# Substitutions in a Minibinder Against a JAB Domain-Containing Protein

The target is a JAB domain-containing protein from Bacteroidota.

Target sequence: MKLRNEEIGLFLEISDDLLRTIRESGLLHYPKEFGGILIGNYSTDKKIVNVIDTLLPTSYKSSKFSFERGSEGLKEQLETLFNGAPSLIYVGEWHTHPDAQPLPSGTDIMGLTGIAKHRDVNITSPILLIVGLTPASMELGFYVYFKDKIYRYETY

Starting binder sequence: MLSPETKERIERYIEFMKIYNDFLERLEAQGMPPEEVENVKRKSETEFELLLSDEDFWKFWRF

The two are predicted to dock like this:
Amino acid sequence: MKLRNEEIGLFLEISDDLLRTIRESGLLHYPKEFGGILIGNYSTDKKIVNVIDTLLPTSYKSSKFSFERGSEGLKEQLETLFNGAPSLIYVGEWHTHPDAQPLPSGTDIMGLTGIAKHRDVNITSPILLIVGLTPASMELGFYVYFKDKIYRYETY
Amino acid sequence: MLSPETKERIERYIEFMKIYNDFLERLEAQGMPPEEVENVKRKSETEFELLLSDEDFWKFWRF
């Protein structure tokens, strides 16, 4: 799947296999929210984010209307991925909205903004994937923080 | 004089409101029906009120 935001000239690429893995992981926790982090890399000019894998949290809090991941073991996993071949880095977050539209809430936007401004995260344009999820369907919303604003990627 | 922590909390809240309001304006400009935008806004306002009054405020600045 390939998406872009034409206004800011940013692109996102993600495989159907990864989207299937994300759907399956979300369904195991349905009707509670669930999610994880997104792992990938950027093109040389940093205009294309390649979403390659996900890491699922070992600890988290969730309900039908909220999701908060823990950070247990995450730093070590990210160091391992960075030093791997190919090198992979943190690029964003995902979580499900069971029986709801793939639209981020105010707290989802605050979370994305907080990551973009976090001193220990060297990513200025993290992405957020919201998965509107039912047992029968999956709807996707891809968002990016860019220069103090939140933009939506669209198919093209 | 406000404490450094209280001053930072206020600054982050103001920043959130600017980013949040801009996002809602984009949704409307992209054709989202006004009633759907209002539903998102109403849910988020409840969340913001709880967040401002709670020590959980800083959870959104943790990695």
């Amino acid at each position: 799947m390939k998406l872009r935001n034409e206004e800011i000239g940013l692109f996102l690429e993600i495989s159907d296999d990864l989207l299937r893995t994300i759907r399956e992981s979300g369904l195991l926790h349905y009707p509670k929210e669930f999610g994880g982090i997104l792992i990938g890399n950027y093109s040389t000019d940093k205009k294309i984010v390649n979403v390659i894998d996900t890491l699922l949290p070992t600890s988290y809090k969730s309900s039908k209307f909220s999701f908060e991941r823990g950070s247990e073991g995450l730093k070590e996993q990210l160091e391992t991925l960075f030093n791997g071949a190919p090198s992979l880095i943190y690029v964003g977050e995902w979580h499900t909205h069971p029986d709801a539209q793939p639209l981020p809430s105010g707290t989802d936007i605050m979370g994305l903004t907080g990551i973009a401004k976090h001193r220990d995260v060297n990513i200025t344009s993290p992405i957020l994937l919201i998965v509107g999820l039912t047992p029968a369907s999956m709807e996707l919303g891809f968002y990016v923080y860019f220069k103090d604003k939140i933009y939506r990627y669209e198919t093209y | 004089m406000l404490s450094p922590e209280t001053k930072e909390r206020i600054e982050r809240y103001i920043e959130f409101m600017k980013i949040y309001n801009d996002f809602l304006e984009r949704l409307e400009a992209q054709g989202m029906p006004p009633e759907e935008v209002e539903n998102v806004k109403r849910k988020s306002e409840t969340e913001f009120e709880l967040l401002l009054s709670d020590e959980d405020f800083w959870k959104f600045w943790r990695f």

All structures and binding effects described here come from computation, not from measurement.

## 1. V40L

Binder V40, in helix 2, only grazes target L103 and P104. The V40L variant is classified as affinity-enhancing in the prediction and becomes the parent, the design on which further substitutions are made.

L40 has no lasting contact with the target. Elsewhere, binder Y20 gains target S105 and binder D54 forms a salt bridge with target K61, while binder F23 loses target I109. Any benefit is probably indirect.

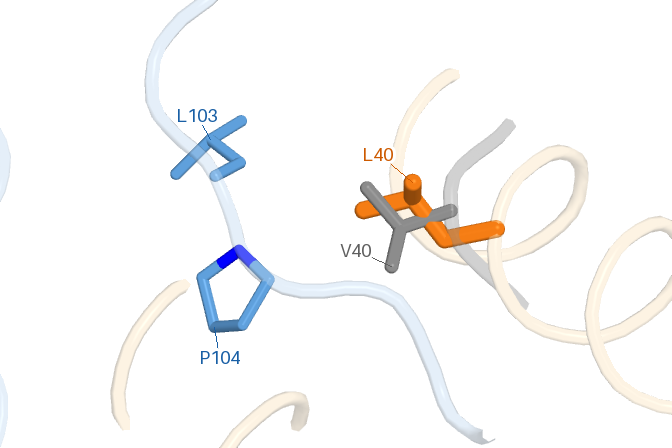
V40L, with the old side chain in gray, the new in orange, and target L103 and P104 in blue. In every panel, a dashed line is a polar contact in that particular model; the text goes by what most predictions agree on, which may be fewer bonds.

## 2. E15R/Q30S/F60S

In helix 1, binder E15 forms a salt bridge with target K117, and Q30 has no stable partner. In helix 3, F60 lies against target R69, E93 and I115. Altering all three tightens the binder's predicted grip, and the substitutions are kept.

None of the new residues holds a contact, but the binder repositions: its F23 regains target I109, and its R26 pairs with target E7. The new seating may explain the gain, although no single substitution can be credited.

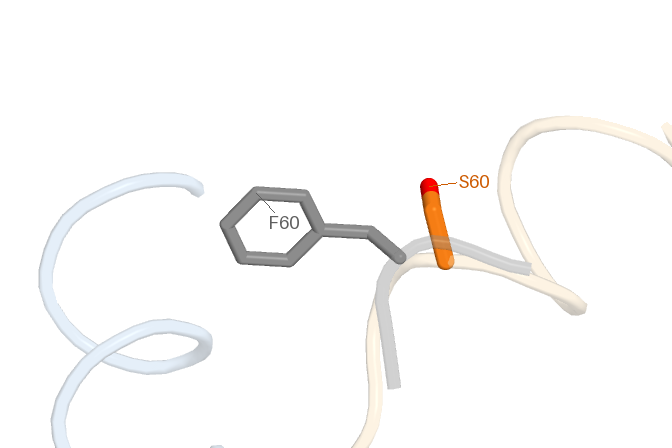
F60S, with the old binder laid onto the new pose and no target residue near enough to draw.

## 3. L50E

Binder L50, in helix 2, makes no consistent contact with the target. The computed verdict on L50E is improved binding, and this variant becomes the parent.

E50 also stays out of the interface. Glutamate generally suits an exposed helix surface better than leucine, but the contacts do not explain the gain.

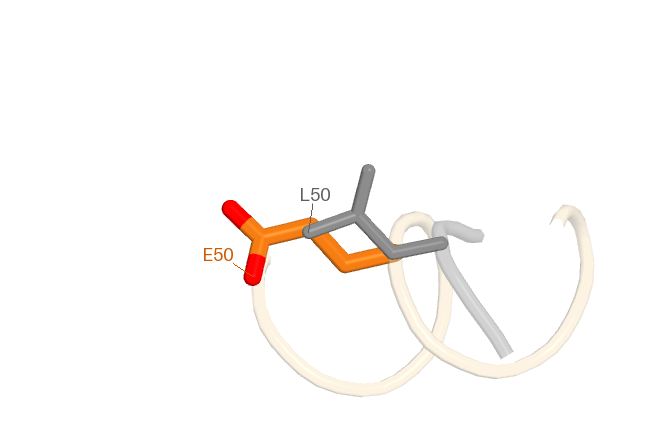
L50E, with no target residue close enough to show.

## 4. F16M/L51E

Binder F16, in helix 1, rests on target I109, M110 and T113, while binder L51, in helix 2, touches target T107. Set against the parent, the variant's predicted affinity comes out far behind.

The binder shifts, its M16 misses target I109, and its E51 lies against target M110. Either losing the ring or placing a charge beside methionine could be costly.

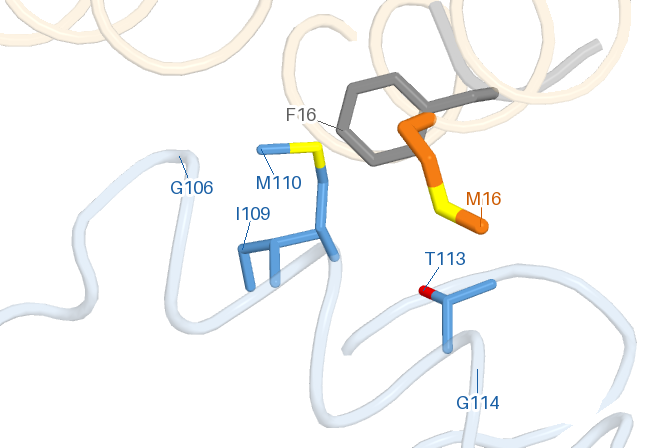
F16M beside target G106, I109, M110, T113 and G114.

## 5. F16M

Here only binder F16 changes, removing the ring that covers target I109, M110 and T113. F16M is predicted to yield a much looser binder.

M16 keeps target M110 and T113, but the binder moves, and neither its M16 nor its F23 reaches target I109. This substitution therefore suffices for a large loss without L51E. A flexible side chain probably cannot replace the flat packing surface of the ring.

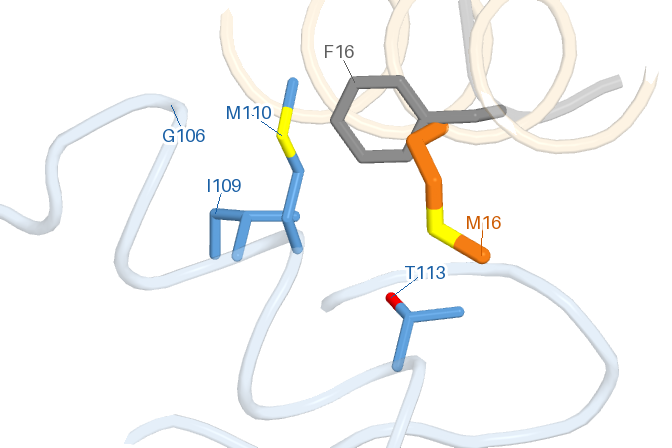
F16M beside target G106, I109, M110 and T113.

## 6. R12E

Binder R12, in helix 1, has no regular partner on the target. The prediction classifies R12E as strongly affinity-reducing.

E12 gains a salt bridge with target K117, but binder R26 loses its bridge to target E7, and binder F23 leaves target I109. The new charge pair apparently fails to repay the disturbance farther along the helix.

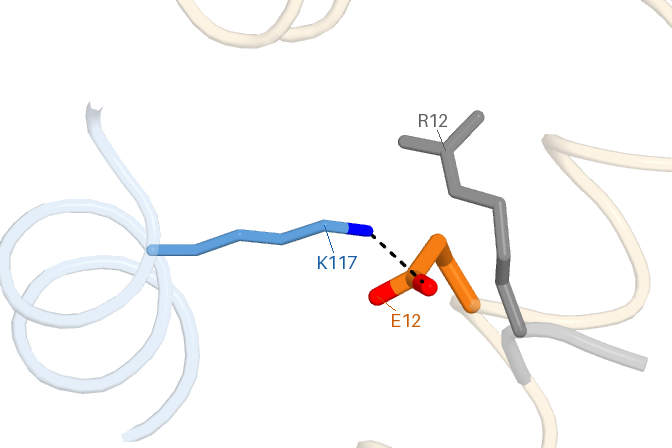
R12E and target K117.

## 7. M32E

Binder M32, in the loop after helix 1, leans on target L103. When the binder is altered by M32E, its modelled grip loosens.

E32 trades that contact for a salt bridge with target R152, and binder L51 loses target T107. Nonpolar packing is probably worth more here than an ion pair competing with water.

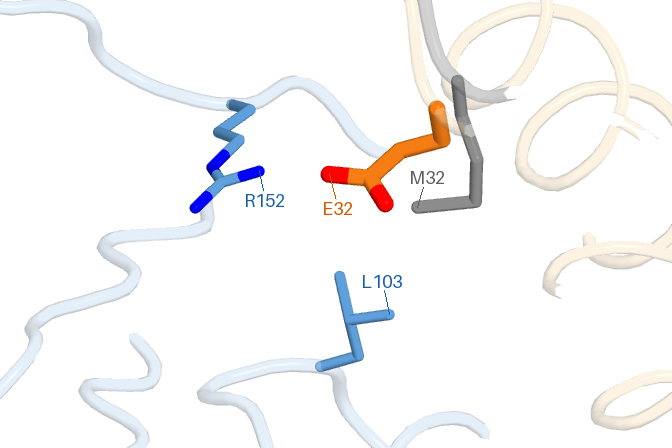
M32E with target L103 and R152.

## 8. F16M/F23L/M32E

Binder F23, in helix 1, nestles among target P104, I109, Y143 and I150. Binder F16 covers target I109, M110 and T113, and binder M32 meets target L103. The predicted verdict on the combination is greatly reduced binding.

No reliable bound arrangement emerges, so new contacts cannot be assigned. Because F16M and M32E are each unfavorable alone, the effect of F23L remains unknown.

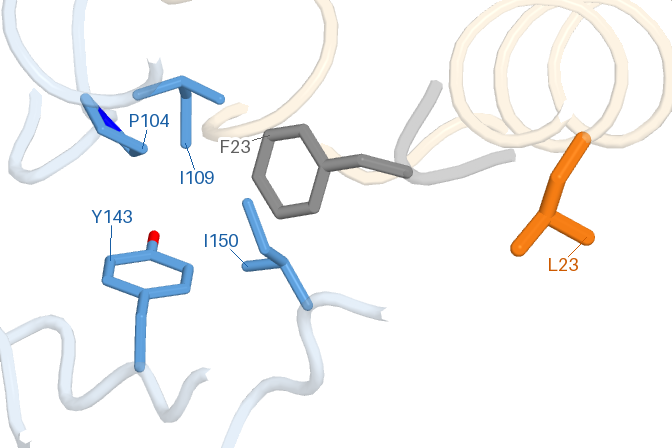
F23L, with the variant laid onto the parent's pose, beside target P104, I109, Y143 and I150.

## 9. F57I

Binder F57, in helix 3, touches target M110. The computed affinity of the F57I variant falls far behind that of the parent.

I57 holds no contact, the binder resettles, and its F16 and F23 both lose target I109. The shorter, branched isoleucine probably lacks the reach of the ring, which may also support neighboring binder side chains.

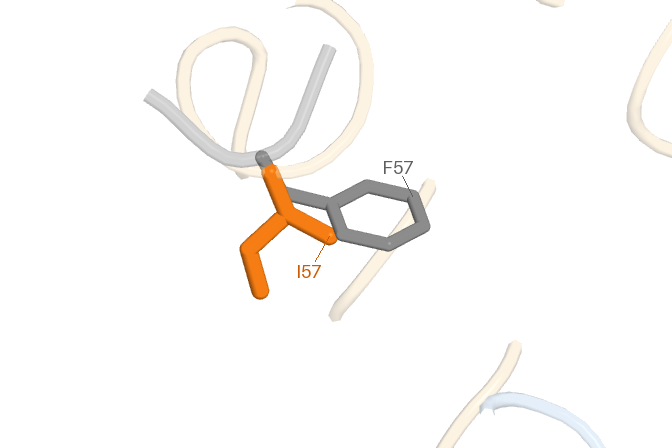
F57I, with the old binder superimposed on the new pose and no target residue within drawing range.

## 10. F16D

Aspartate replaces binder F16, which sits against target I109, M110 and T113. Applied to the parent, F16D yields a looser binder in the prediction.

In a shifted complex, D16 retains target M110 and hydrogen-bonds to T113, but misses I109. The polar bond seems a poor exchange for the ring's packing. The contacts do not explain why the loss is milder than with methionine.

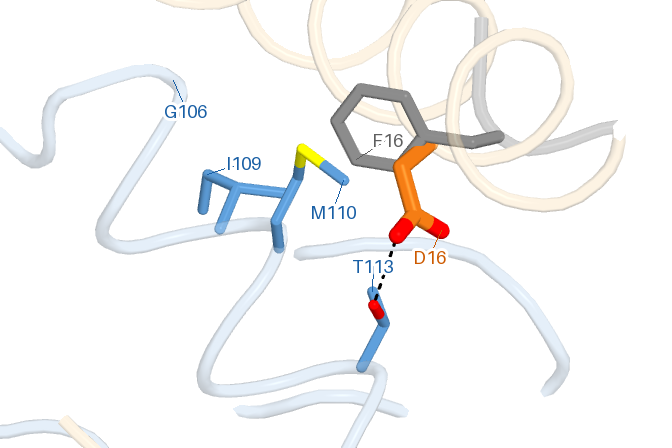
F16D with target G106, I109, M110 and T113.

## 11. L40H/R62N

Binder L40, in helix 2, just brushes target P104, and binder R62, in the terminal loop, touches target H118. The variant's computed classification is affinity-enhancing, and both substitutions pass into the parent.

H40 fits against target L103 and S105 and hydrogen-bonds to the backbone of P104, while binder N62 contacts target K117. Histidine plausibly suits this target loop by offering both a flat ring and a hydrogen-bond donor, although its contribution cannot be separated from that of R62N.

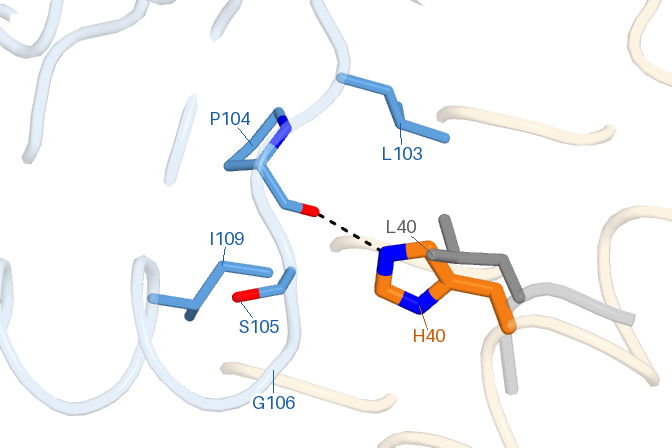
L40H among target L103, P104, S105, G106 and I109.

## 12. E47N/L51P/N62P

In helix 2, binder E47 hydrogen-bonds to the side chain and backbone of target T107, and binder L51 contacts target T107 and M110. Binder N62 lies against target K117. With these three altered, the predicted grip loosens greatly.

The binder cannot be placed with confidence. Proline at position 51 may distort the helix, and asparagine may be too short to replace E47, but neither effect is isolated.

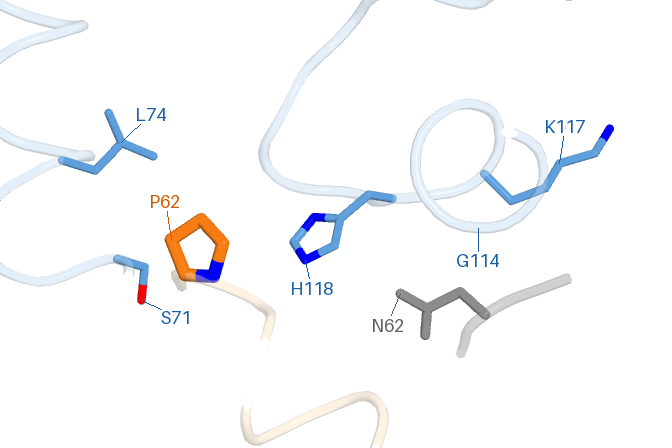
N62P, with the variant laid onto the parent's pose, near target S71, L74, G114, K117 and H118.

## 13. F16E/D56E

Binder F16 spans target I109, M110 and T113, whereas binder D56, in helix 3, has no persistent contact. The verdict on F16E/D56E is sharply reduced predicted binding.

The binder moves, and its E56 forms a salt bridge with target K61. Binder E16 touches target M110 and hydrogen-bonds to T113 but loses I109. Given the single substitutions at position 16, the missing ring is the likelier cause.

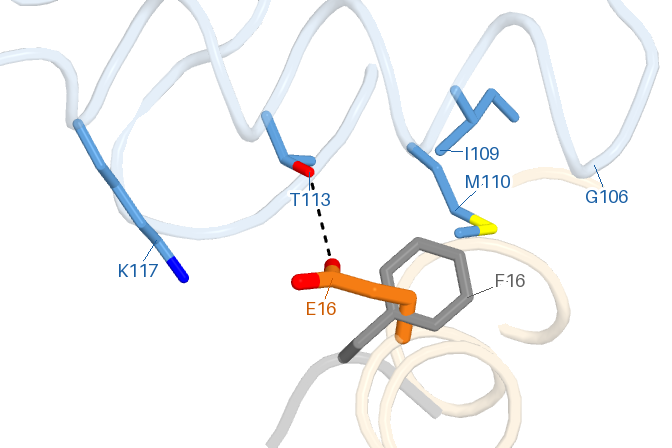
F16E with target G106, I109, M110, T113 and K117.

## 14. F48H

Binder F48, in helix 2, lies over target G106 and M110. Compared with the parent, F48H comes out far behind in expected affinity.

No trustworthy model of the complex results. Glycine and methionine offer a largely nonpolar surface, which probably suits a phenyl ring better than the smaller, polar imidazole.

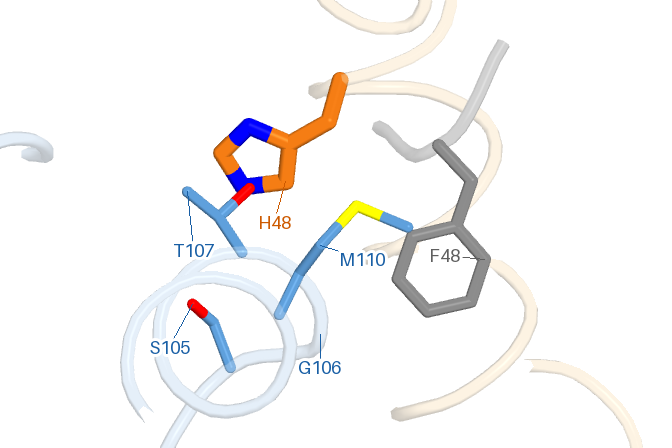
F48H, with the variant laid onto the parent's pose, beside target S105, G106, T107 and M110.

## 15. F48L

Leucine now replaces the same binder ring over target G106 and M110. F48L is modelled to yield a looser binder.

L48 keeps those contacts and adds target T107, but binder E47 loses its hydrogen bonds to that threonine. The penalty is smaller than with histidine, suggesting that nonpolar character meets part of the need and the ring's shape supplies the rest.

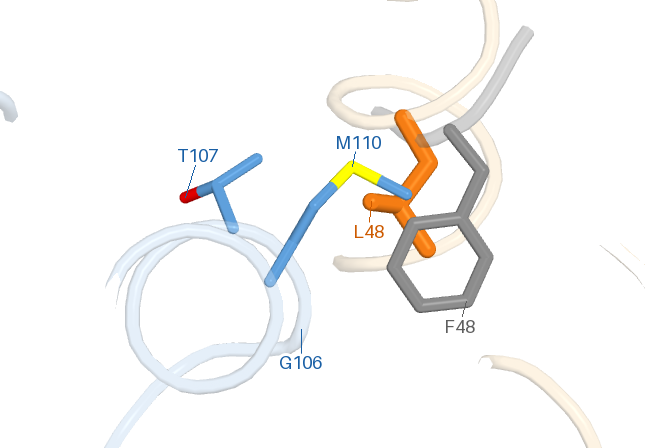
F48L with target G106, T107 and M110.

## 16. F16Y/L27Q

Binder F16 contacts target I109, M110 and T113, and binder L27, also in helix 1, touches target L103. The prediction classifies F16Y/L27Q as strongly affinity-reducing.

Y16 retains only target M110, binder Q27 has no stable contact, and binder H40 loses its hydrogen bond to target P104. Added polarity at either substituted position may disturb nonpolar packing.

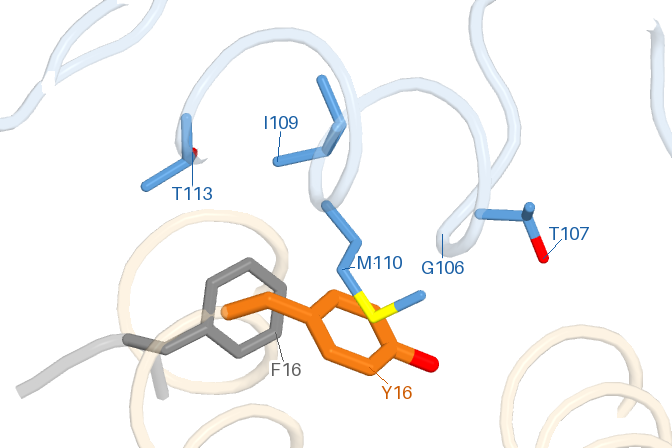
F16Y with target G106, T107, I109, M110 and T113.

## The resulting design and the target's preferences

The best design carries E15R/Q30S/V40H/L50E/F60S/R62N, accumulated through variants 1, 2, 3 and 11. It is predicted to bind far better than the starting design, with a confidently modelled interface.

Final binder sequence: MLSPETKERIERYIRFMKIYNDFLERLEASGMPPEEVENHKRKSETEFEELLSDEDFWKSWNF

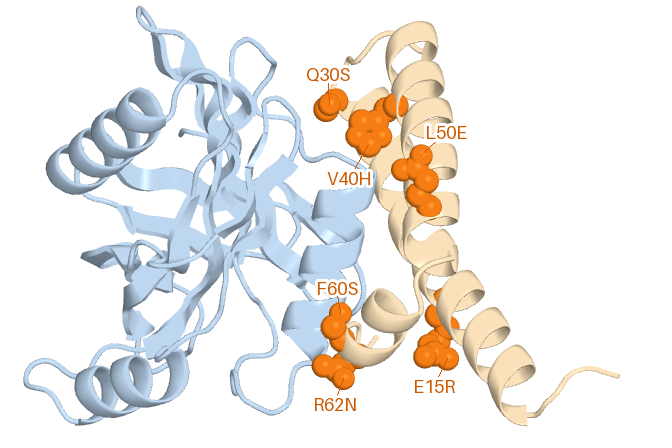
The final complex, with the target in pale blue, the binder in pale orange, and side chains that differ from the start as orange spheres.

The predictions favor nonpolar coverage of the target helix bearing G106, I109, M110 and T113. Phenylalanine at binder positions 16, 48 and 57 outperforms every replacement tried. Binder F23 extends this surface toward target Y143 and I150, while binder L27 and M32 cover target L103, although only M32 among these three is tested alone.

Around that surface, the favored design places hydrogen-bonding side chains at binder H40, S44 and E47, facing target P104, G106 and T107 respectively, and pairs binder R26 with target E7. Away from the interface, glutamate is preferred to leucine at binder position 50.

The predictions disfavor shrinking the contacting phenylalanines or making them polar, and probably also proline within helix 2. They also warn against gaining a salt bridge at the expense of existing nonpolar packing.